The target is a methyl-accepting chemotaxis protein from Gammaproteobacteria, possibly just one domain of it. Its site is a long helical surface, largely hydrophobic with scattered polar and charged side chains.

Target sequence: HETFNGRALVELQVGSIQRLADEIDQSVTVINQLASDSASISQVLDVIKGIAEQTNLLALNAAIEAARAGEQGRGFAVVADEVRNLAKRTQQSTEEIEKMIAKLQGGVGAAVKTMHSSHSMA

Starting design, a 70-residue minibinder with two helices: SSEARERIEPLARTIEEAADEAEELIDRYERGAGGGISDEERRSLRDFRDRREELRRRSPILERLARRLS

This is the structural model for those sequences.
């Protein structure tokens, strides 16, 4: 009686431990995918930021040349100024996204570290 | 999280809209100028188009990646 009840309880606990281990493995996979996605976003943001910086400088130079052309450059000066404003808006949006991604990456990094410690000890 | 996606996705769209606005501005200027575009202006417009094309290639990727965060 007691031996039978003890074996049944051990078998149930082994099943529960195995289900928990599977859930931990799934969580590790999801967190690693999130880390990968966050890194990919950061890489794309770096490229977009560079494009916006280049565009801003090109537009500034174009605006200076348009001003040197006087009356003949007035139409193009408007285009150059507006392209510069669009570049600045892009830079600002990129910086806001970078801040959000940096915060996310910090949290993911802490979770990955915690998961590796828990997985190694299990 | 859904909060991160809700904040990043509109910003990514703003970047794409800025690229589209640049294209329309350039096209409108070229139509209005009718071929009276100086060599310096033509070079600048080509540079603007090149940067817009690079931005156009990357902004949809950013938007798609931002959706995966939810």
């Amino acid at each position: 009686h007691e031996t039978f009840n003890g074996r049944a309880l051990v078998e149930l606990q082994v099943g529960s431990i195995q289900r928990l281990a599977d859930e931990i493995d799934q969580s590790v996979t999801v967190i690693n995918q999130l880390a990968s996605d966050s890194a990919s976003i950061s890489q794309v943001l770096d490229v977009i930021k560079g494009i916006a910086e280049q565009t801003n400088l090109l537009a500034l130079n174009a605006a200076i040349e348009a001003a040197r052309a006087g009356e003949q450059g007035r139409g193009f000066a408007v285009v150059a100024d507006e392209v510069r404003n669009l570049a600045k808006r892009t830079q600002q949006s990129t910086e806001e996204i970078e801040k959000m991604i940096a915060k996310l990456q910090g949290g993911v990094g802490a979770a990955v570290k915690t998961m590796h410690s828990s997985h190694s000890m299990a | 999280s859904s909060e991160a996606r809700e904040r990043i996705e509109p910003l990514a769209r703003t970047i794409e809209e800025a690229a589209d606005e640049a294209e329309e501005l350039i096209d409108r200027y070229e139509r209005g100028a009718g071929g009276g575009i100086s060599d310096e202006e033509r070079r600048s417009l080509r540079d603007f188009r090149d940067r817009r094309e690079e931005l156009r290639r990357r902004s949809p990727i950013l938007e798609r990646l931002a959706r995966r965060l939810s």

All structures and binding outcomes here are computed, and none has been measured. Each round mutates the template, meaning the best binder so far.

Round 1. Is serine 44 to tyrosine predicted to give a stronger binder, a weaker binder, or no change?

Result: A stronger binder. On the binder's second helix, Ser44 touches only the target's Phe76. Tyrosine also reaches the target's Asn61, Ala62 and Glu65, and this wider coverage probably helps. The variant becomes the template.

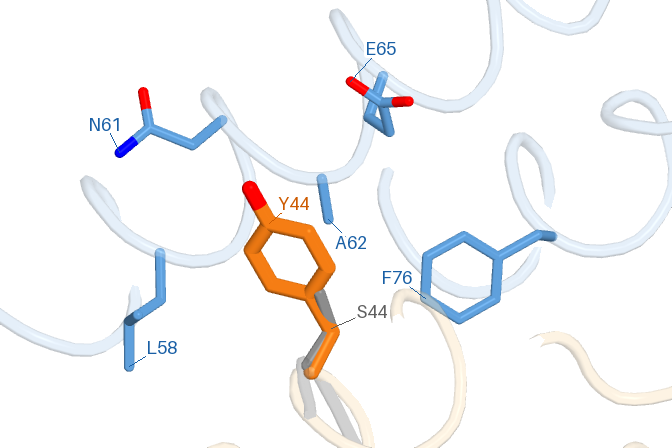
Serine 44 to tyrosine near the target's Leu58, Asn61, Ala62, Glu65 and Phe76, with the old side chain gray, the new one orange and target residues blue. The close-ups each come from a single predicted structure, whose polar contacts are dashed; a bond that most other predictions lack is treated as absent in the text.

Round 2. Claim: the leucine 25 to valine variant and the template are predicted to bind about equally. True or false?

Result: False; the variant is predicted to bind better. On the first helix, valine keeps leucine's contacts with the target's Val79 and Glu82 and adds Val78. Contacts shift both ways along this helix, including a new backbone hydrogen bond between binder Leu11 and target Ser93. The shorter side chain may let the helix seat better. Val25 is carried forward.

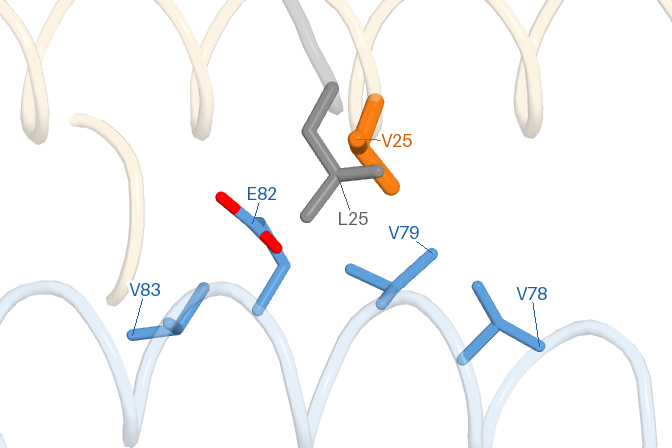
Leucine 25 to valine near the target's Val78, Val79, Glu82 and Val83.

Round 3. Is glutamate 41 to glutamine expected to gain affinity?

Result: No, predicted affinity is about unchanged. Both side chains rest against the target's Phe76, so the charge seems unimportant. The template stays.

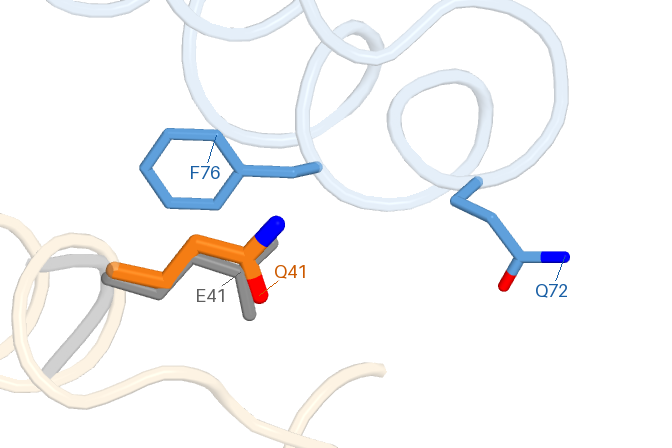
Glutamate 41 to glutamine near the target's Gln72 and Phe76.

Round 4. Is the alanine 33 to lysine variant predicted to bind better than the template, worse, or the same?

Result: About the same. Ala33, late in the first helix, has no steady target contact, and lysine only grazes the target's Gln72. Alanine stays.

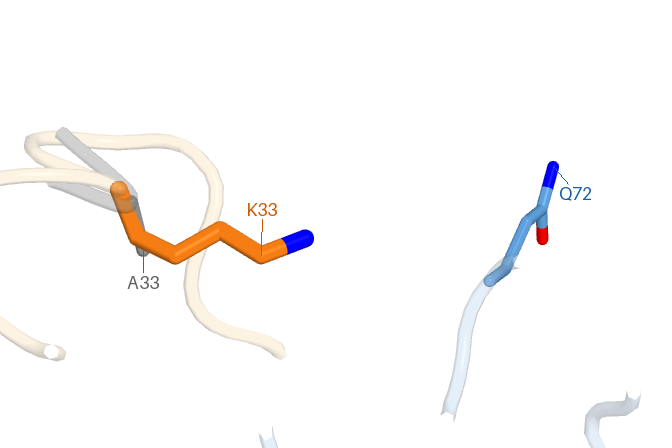
Alanine 33 to lysine near the target's Gln72.

Round 5. Sort this combination as predicted stronger, weaker, or unchanged: valine 25 to lysine, phenylalanine 48 to histidine, arginine 51 to histidine and leucine 62 to glycine.

Result: Much weaker, with no reliable modelled placement. In the template, Val25 and Phe48 cover a greasy target patch around Val79, while Arg51 meets target Ile51 and Thr55, and Leu62 meets target Leu45. Making these positions polar or shorter plausibly spoils the packing, but no single mutation can be blamed. None is kept.

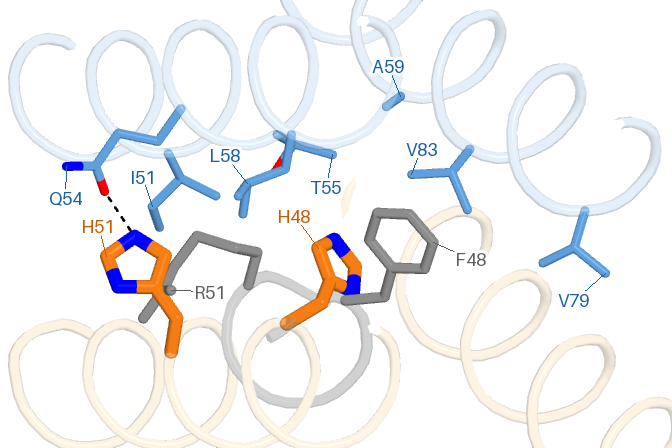
Phenylalanine 48 and arginine 51 to histidine near the target's Ile51, Thr55, Leu58 and Val83.

Round 6. True or false: alanine 18 to valine leaves predicted binding about equal to the template's?

Result: True. Ala18, midway along the first helix, sits against the target's Leu86 and Arg89. Valine keeps only Leu86, and gains and losses elsewhere apparently cancel. Alanine stays.

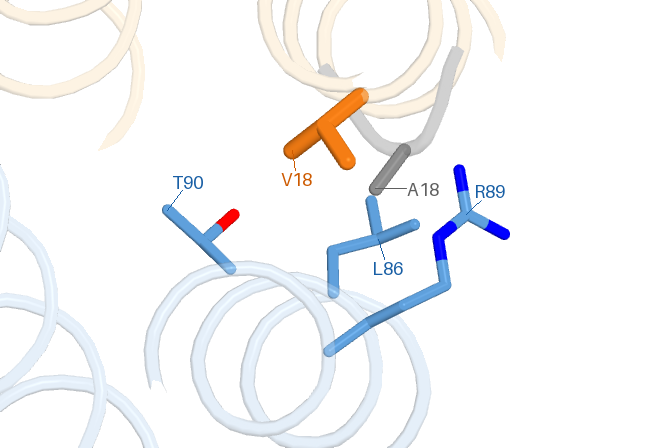
Alanine 18 to valine near the target's Leu86, Arg89 and Thr90.

Round 7. Do tyrosine 29 to phenylalanine, glutamate 41 to glutamine, phenylalanine 48 to methionine and serine 59 to alanine together raise predicted affinity?

Result: Yes, predicted affinity improves. Phe29 keeps the target's Gly75, Phe76 and Val79 without a hydroxyl. Met48 retains target Leu58, Ala62 and Val83, trading Ala59, Val79 and Ala80 for Phe76. The binder's new Ala59 brushes target Ile48, and Gln41, neutral alone earlier, stays on Phe76. A flexible methionine and fewer polar groups may suit this hydrophobic surface, though the credit cannot be divided. All four enter the template.

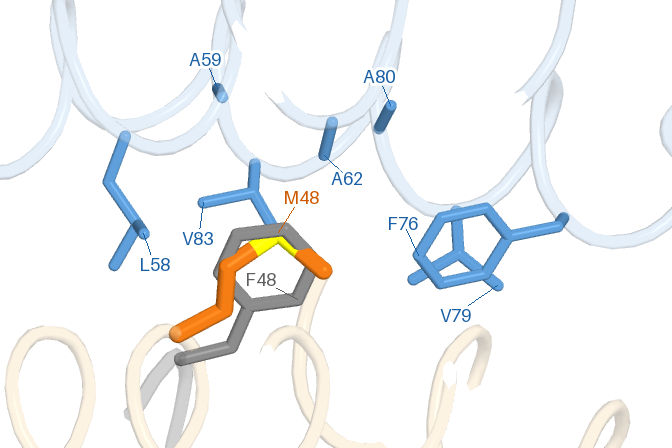
Phenylalanine 48 to methionine near the target's Leu58, Ala62, Phe76, Val79 and Val83.

Round 8. Is predicted binding better, worse, or the same with leucine 11 to phenylalanine, alanine 19 to lysine, leucine 55 to isoleucine and leucine 65 to alanine?

Result: Far worse, and the binder has no dependable modelled position. In the template, Leu11 lies on the target's Ser93, Glu96 and Ile97; Ala19 and Leu55 on its Leu86; and Leu65 on its Ser40 and Ile41. Crowding, misplaced charge or lost packing could each contribute. The template stays.

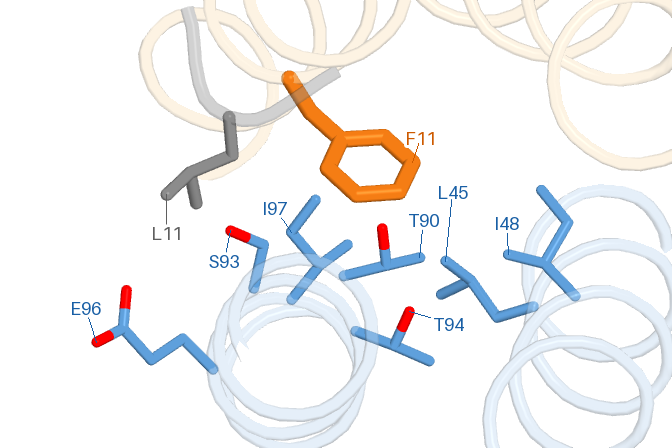
Leucine 11 to phenylalanine near the target's Ser93, Glu96 and Ile97.

Round 9. Which bin does the prediction put leucine 65 to serine in: stronger binder, weaker binder, or no change?

Result: A much weaker binder, with no convincing pose. Near the end of the second helix, Leu65 covers the target's Ser40 and Ile41. Small, polar serine presumably cannot replace that hydrophobic contact, which suggests alanine here may also have hurt in round 8. Leucine stays.

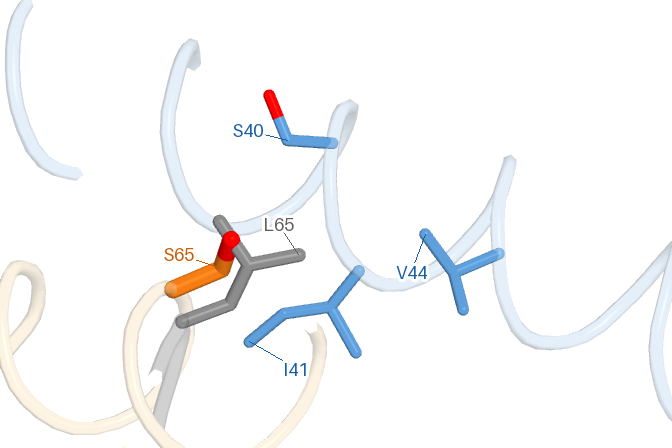
Leucine 65 to serine, overlaid on the template's pose, near the target's Ser40, Ile41 and Val44.

Round 10. Claim: the aspartate 47 to lysine variant and the template have similar computed binding. True or false?

Result: True. Either residue leans on the target's uncharged Leu58, which probably explains why reversing the charge matters little. Aspartate stays.

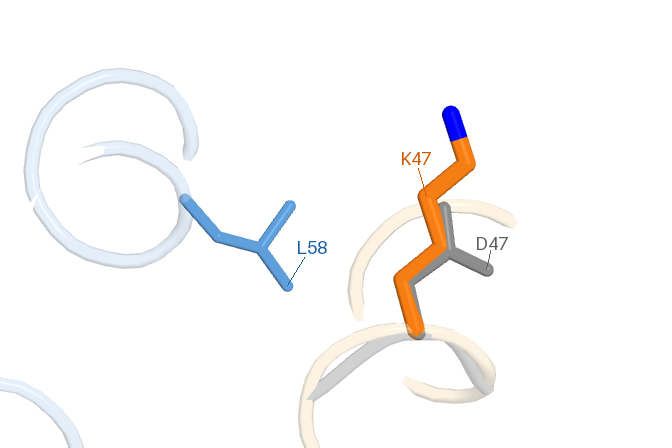
Aspartate 47 to lysine near the target's Leu58.

Round 11. Is an affinity gain expected from combining isoleucine 8 to serine, alanine 18 to glycine, glutamine 41 to glutamate and arginine 51 to glycine?

Result: No, predicted affinity falls sharply. Ile8 lies against the target's Ile97 and Met100, whereas serine just skims Ile97. Gly18 loosens contact with target Leu86 and Arg89, and Gly51 loses target Ile51. Glu41 still meets target Phe76. Lost packing and glycine's tendency to destabilize helices are likely causes, though neither is isolated. None is kept.

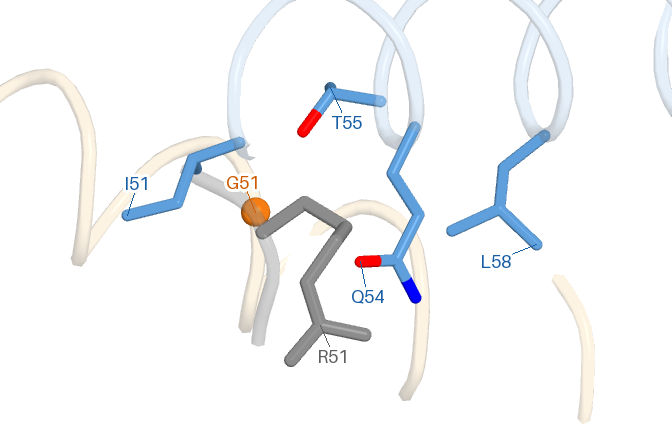
Arginine 51 to glycine near the target's Ile51, Gln54, Thr55 and Leu58.

Round 12. Does threonine 14 to arginine make modelled binding better, worse, or the same?

Result: About the same. Thr14 lightly touches the target's Arg89 and Ser93. Arginine brushes Ser93 and Glu96 but forms no salt bridge. Threonine stays.

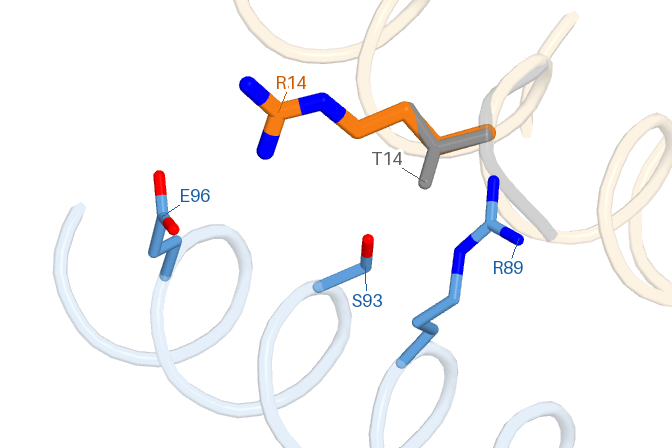
Threonine 14 to arginine near the target's Arg89, Ser93 and Glu96.

Round 13. Sort alanine 18 to leucine by its prediction: stronger, weaker, or unchanged?

Result: Much weaker, with no trustworthy modelled complex. The space against the target's Leu86 and Arg89 accepts alanine and, earlier, valine, so leucine is probably too large. Alanine stays.

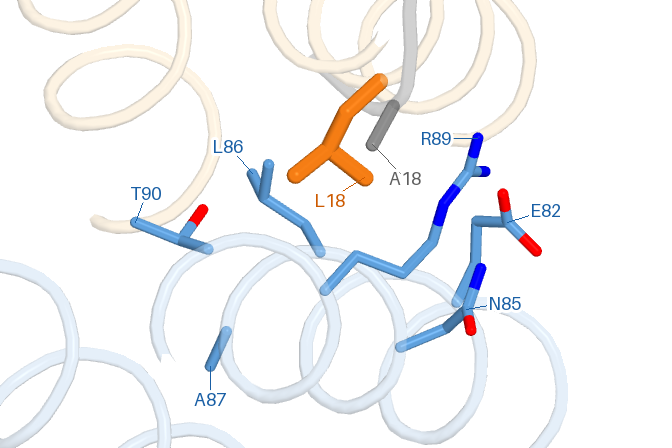
Alanine 18 to leucine, overlaid on the template's pose, near the target's Leu86, Arg89 and Thr90.

Round 14. True or false: the tyrosine 44 to threonine variant is expected to bind about as well as the template?

Result: True. Threonine gives up the target's Leu58 and Asn61 but keeps Ala62, Glu65 and Phe76. A new hydrogen bond to Glu65 may offset the lost area. Tyrosine stays.

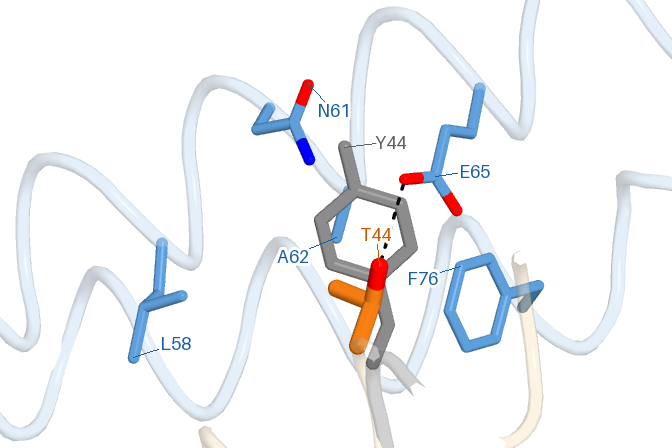
Tyrosine 44 to threonine near the target's Leu58, Asn61, Ala62, Glu65 and Phe76.

Round 15. Do alanine 18 to glycine, isoleucine 26 to alanine, phenylalanine 29 to serine and leucine 69 to lysine together improve computed affinity?

Result: No, computed affinity drops steeply, and the binder's placement becomes uncertain. The first three trim side chains facing the target's Phe76, Val79 and Leu86. The fourth puts a charge where Leu69, in the terminal loop, meets target Ile41 and Leu104. Hydrophobic contact probably suffers, but individual effects are unknown. The template stays.

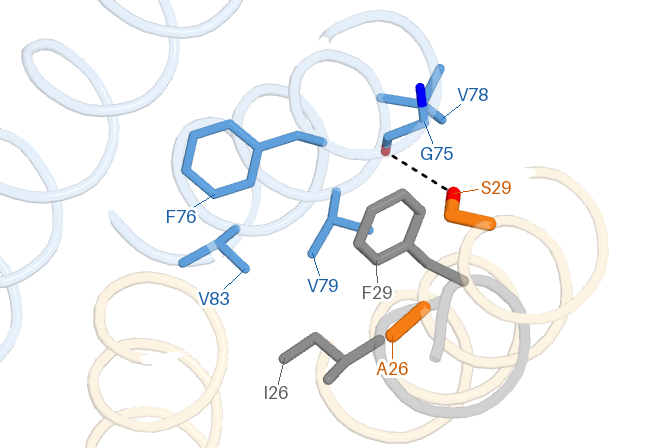
Phenylalanine 29 to serine and isoleucine 26 to alanine near the target's Gly75, Phe76, Val79 and Val83.

Round 16. Is the tyrosine 44 to arginine variant predicted to be better than the template, worse, or the same?

Result: About the same. Arginine loses the target's Leu58, keeps Asn61, Ala62 and Phe76, and forms a salt bridge with Glu65. An aromatic ring appears unnecessary here. Tyrosine stays.

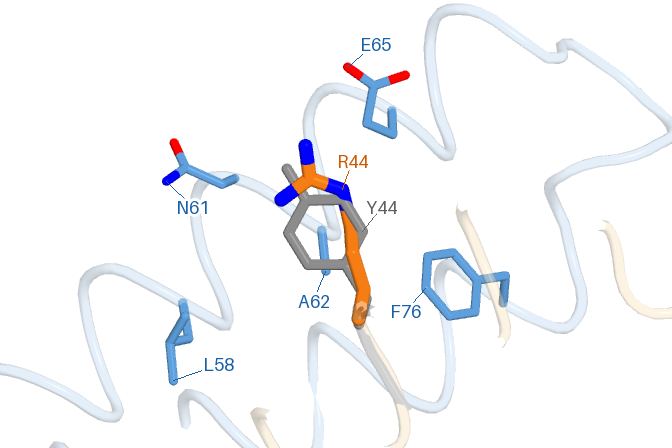
Tyrosine 44 to arginine near the target's Leu58, Asn61, Ala62, Glu65 and Phe76.

The best design is the round 7 variant, carrying Val25, Phe29, Gln41, Tyr44, Met48 and Ala59. It has a confidently modelled interface and is predicted to bind far better than the start.

Final sequence: SSEARERIEPLARTIEEAADEAEEVIDRFERGAGGGISDEQRRYLRDMRDRREELRRRAPILERLARRLS

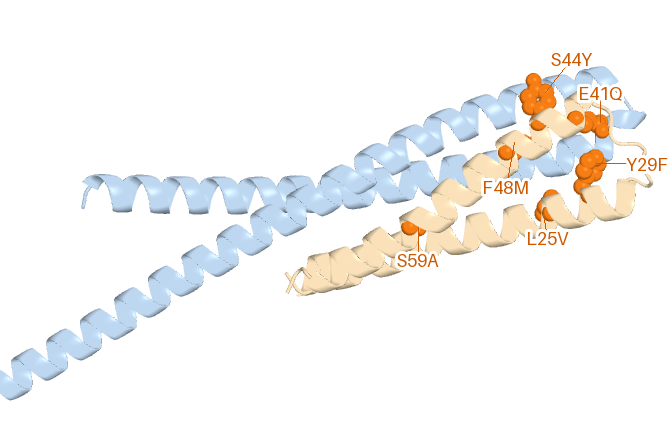
The final complex, with the target pale blue, the binder pale orange and side chains that differ from the start as orange spheres.

The predictions favor hydrophobic packing along both binder helices. The clearest needs are leucine at binder position 65, against target Ile41, and alanine or valine at 18, against target Leu86. Around target Phe76 and Val79, valine beats leucine at binder position 25. Position 44 does equally well with tyrosine, threonine or arginine, all of which reach target Ala62 and Glu65.

Binder Ile8, Leu11, Phe29, Met48, Arg51, Leu55, Leu62 and Leu69 also carry the modelled interface, though they are tested only in groups. Binder positions 14, 33, 41 and 47 tolerate changes in charge without predicted gain. The predictions argue against bulk at 18, a small polar residue at 65, and replacing several packing side chains at once with glycine or polar residues.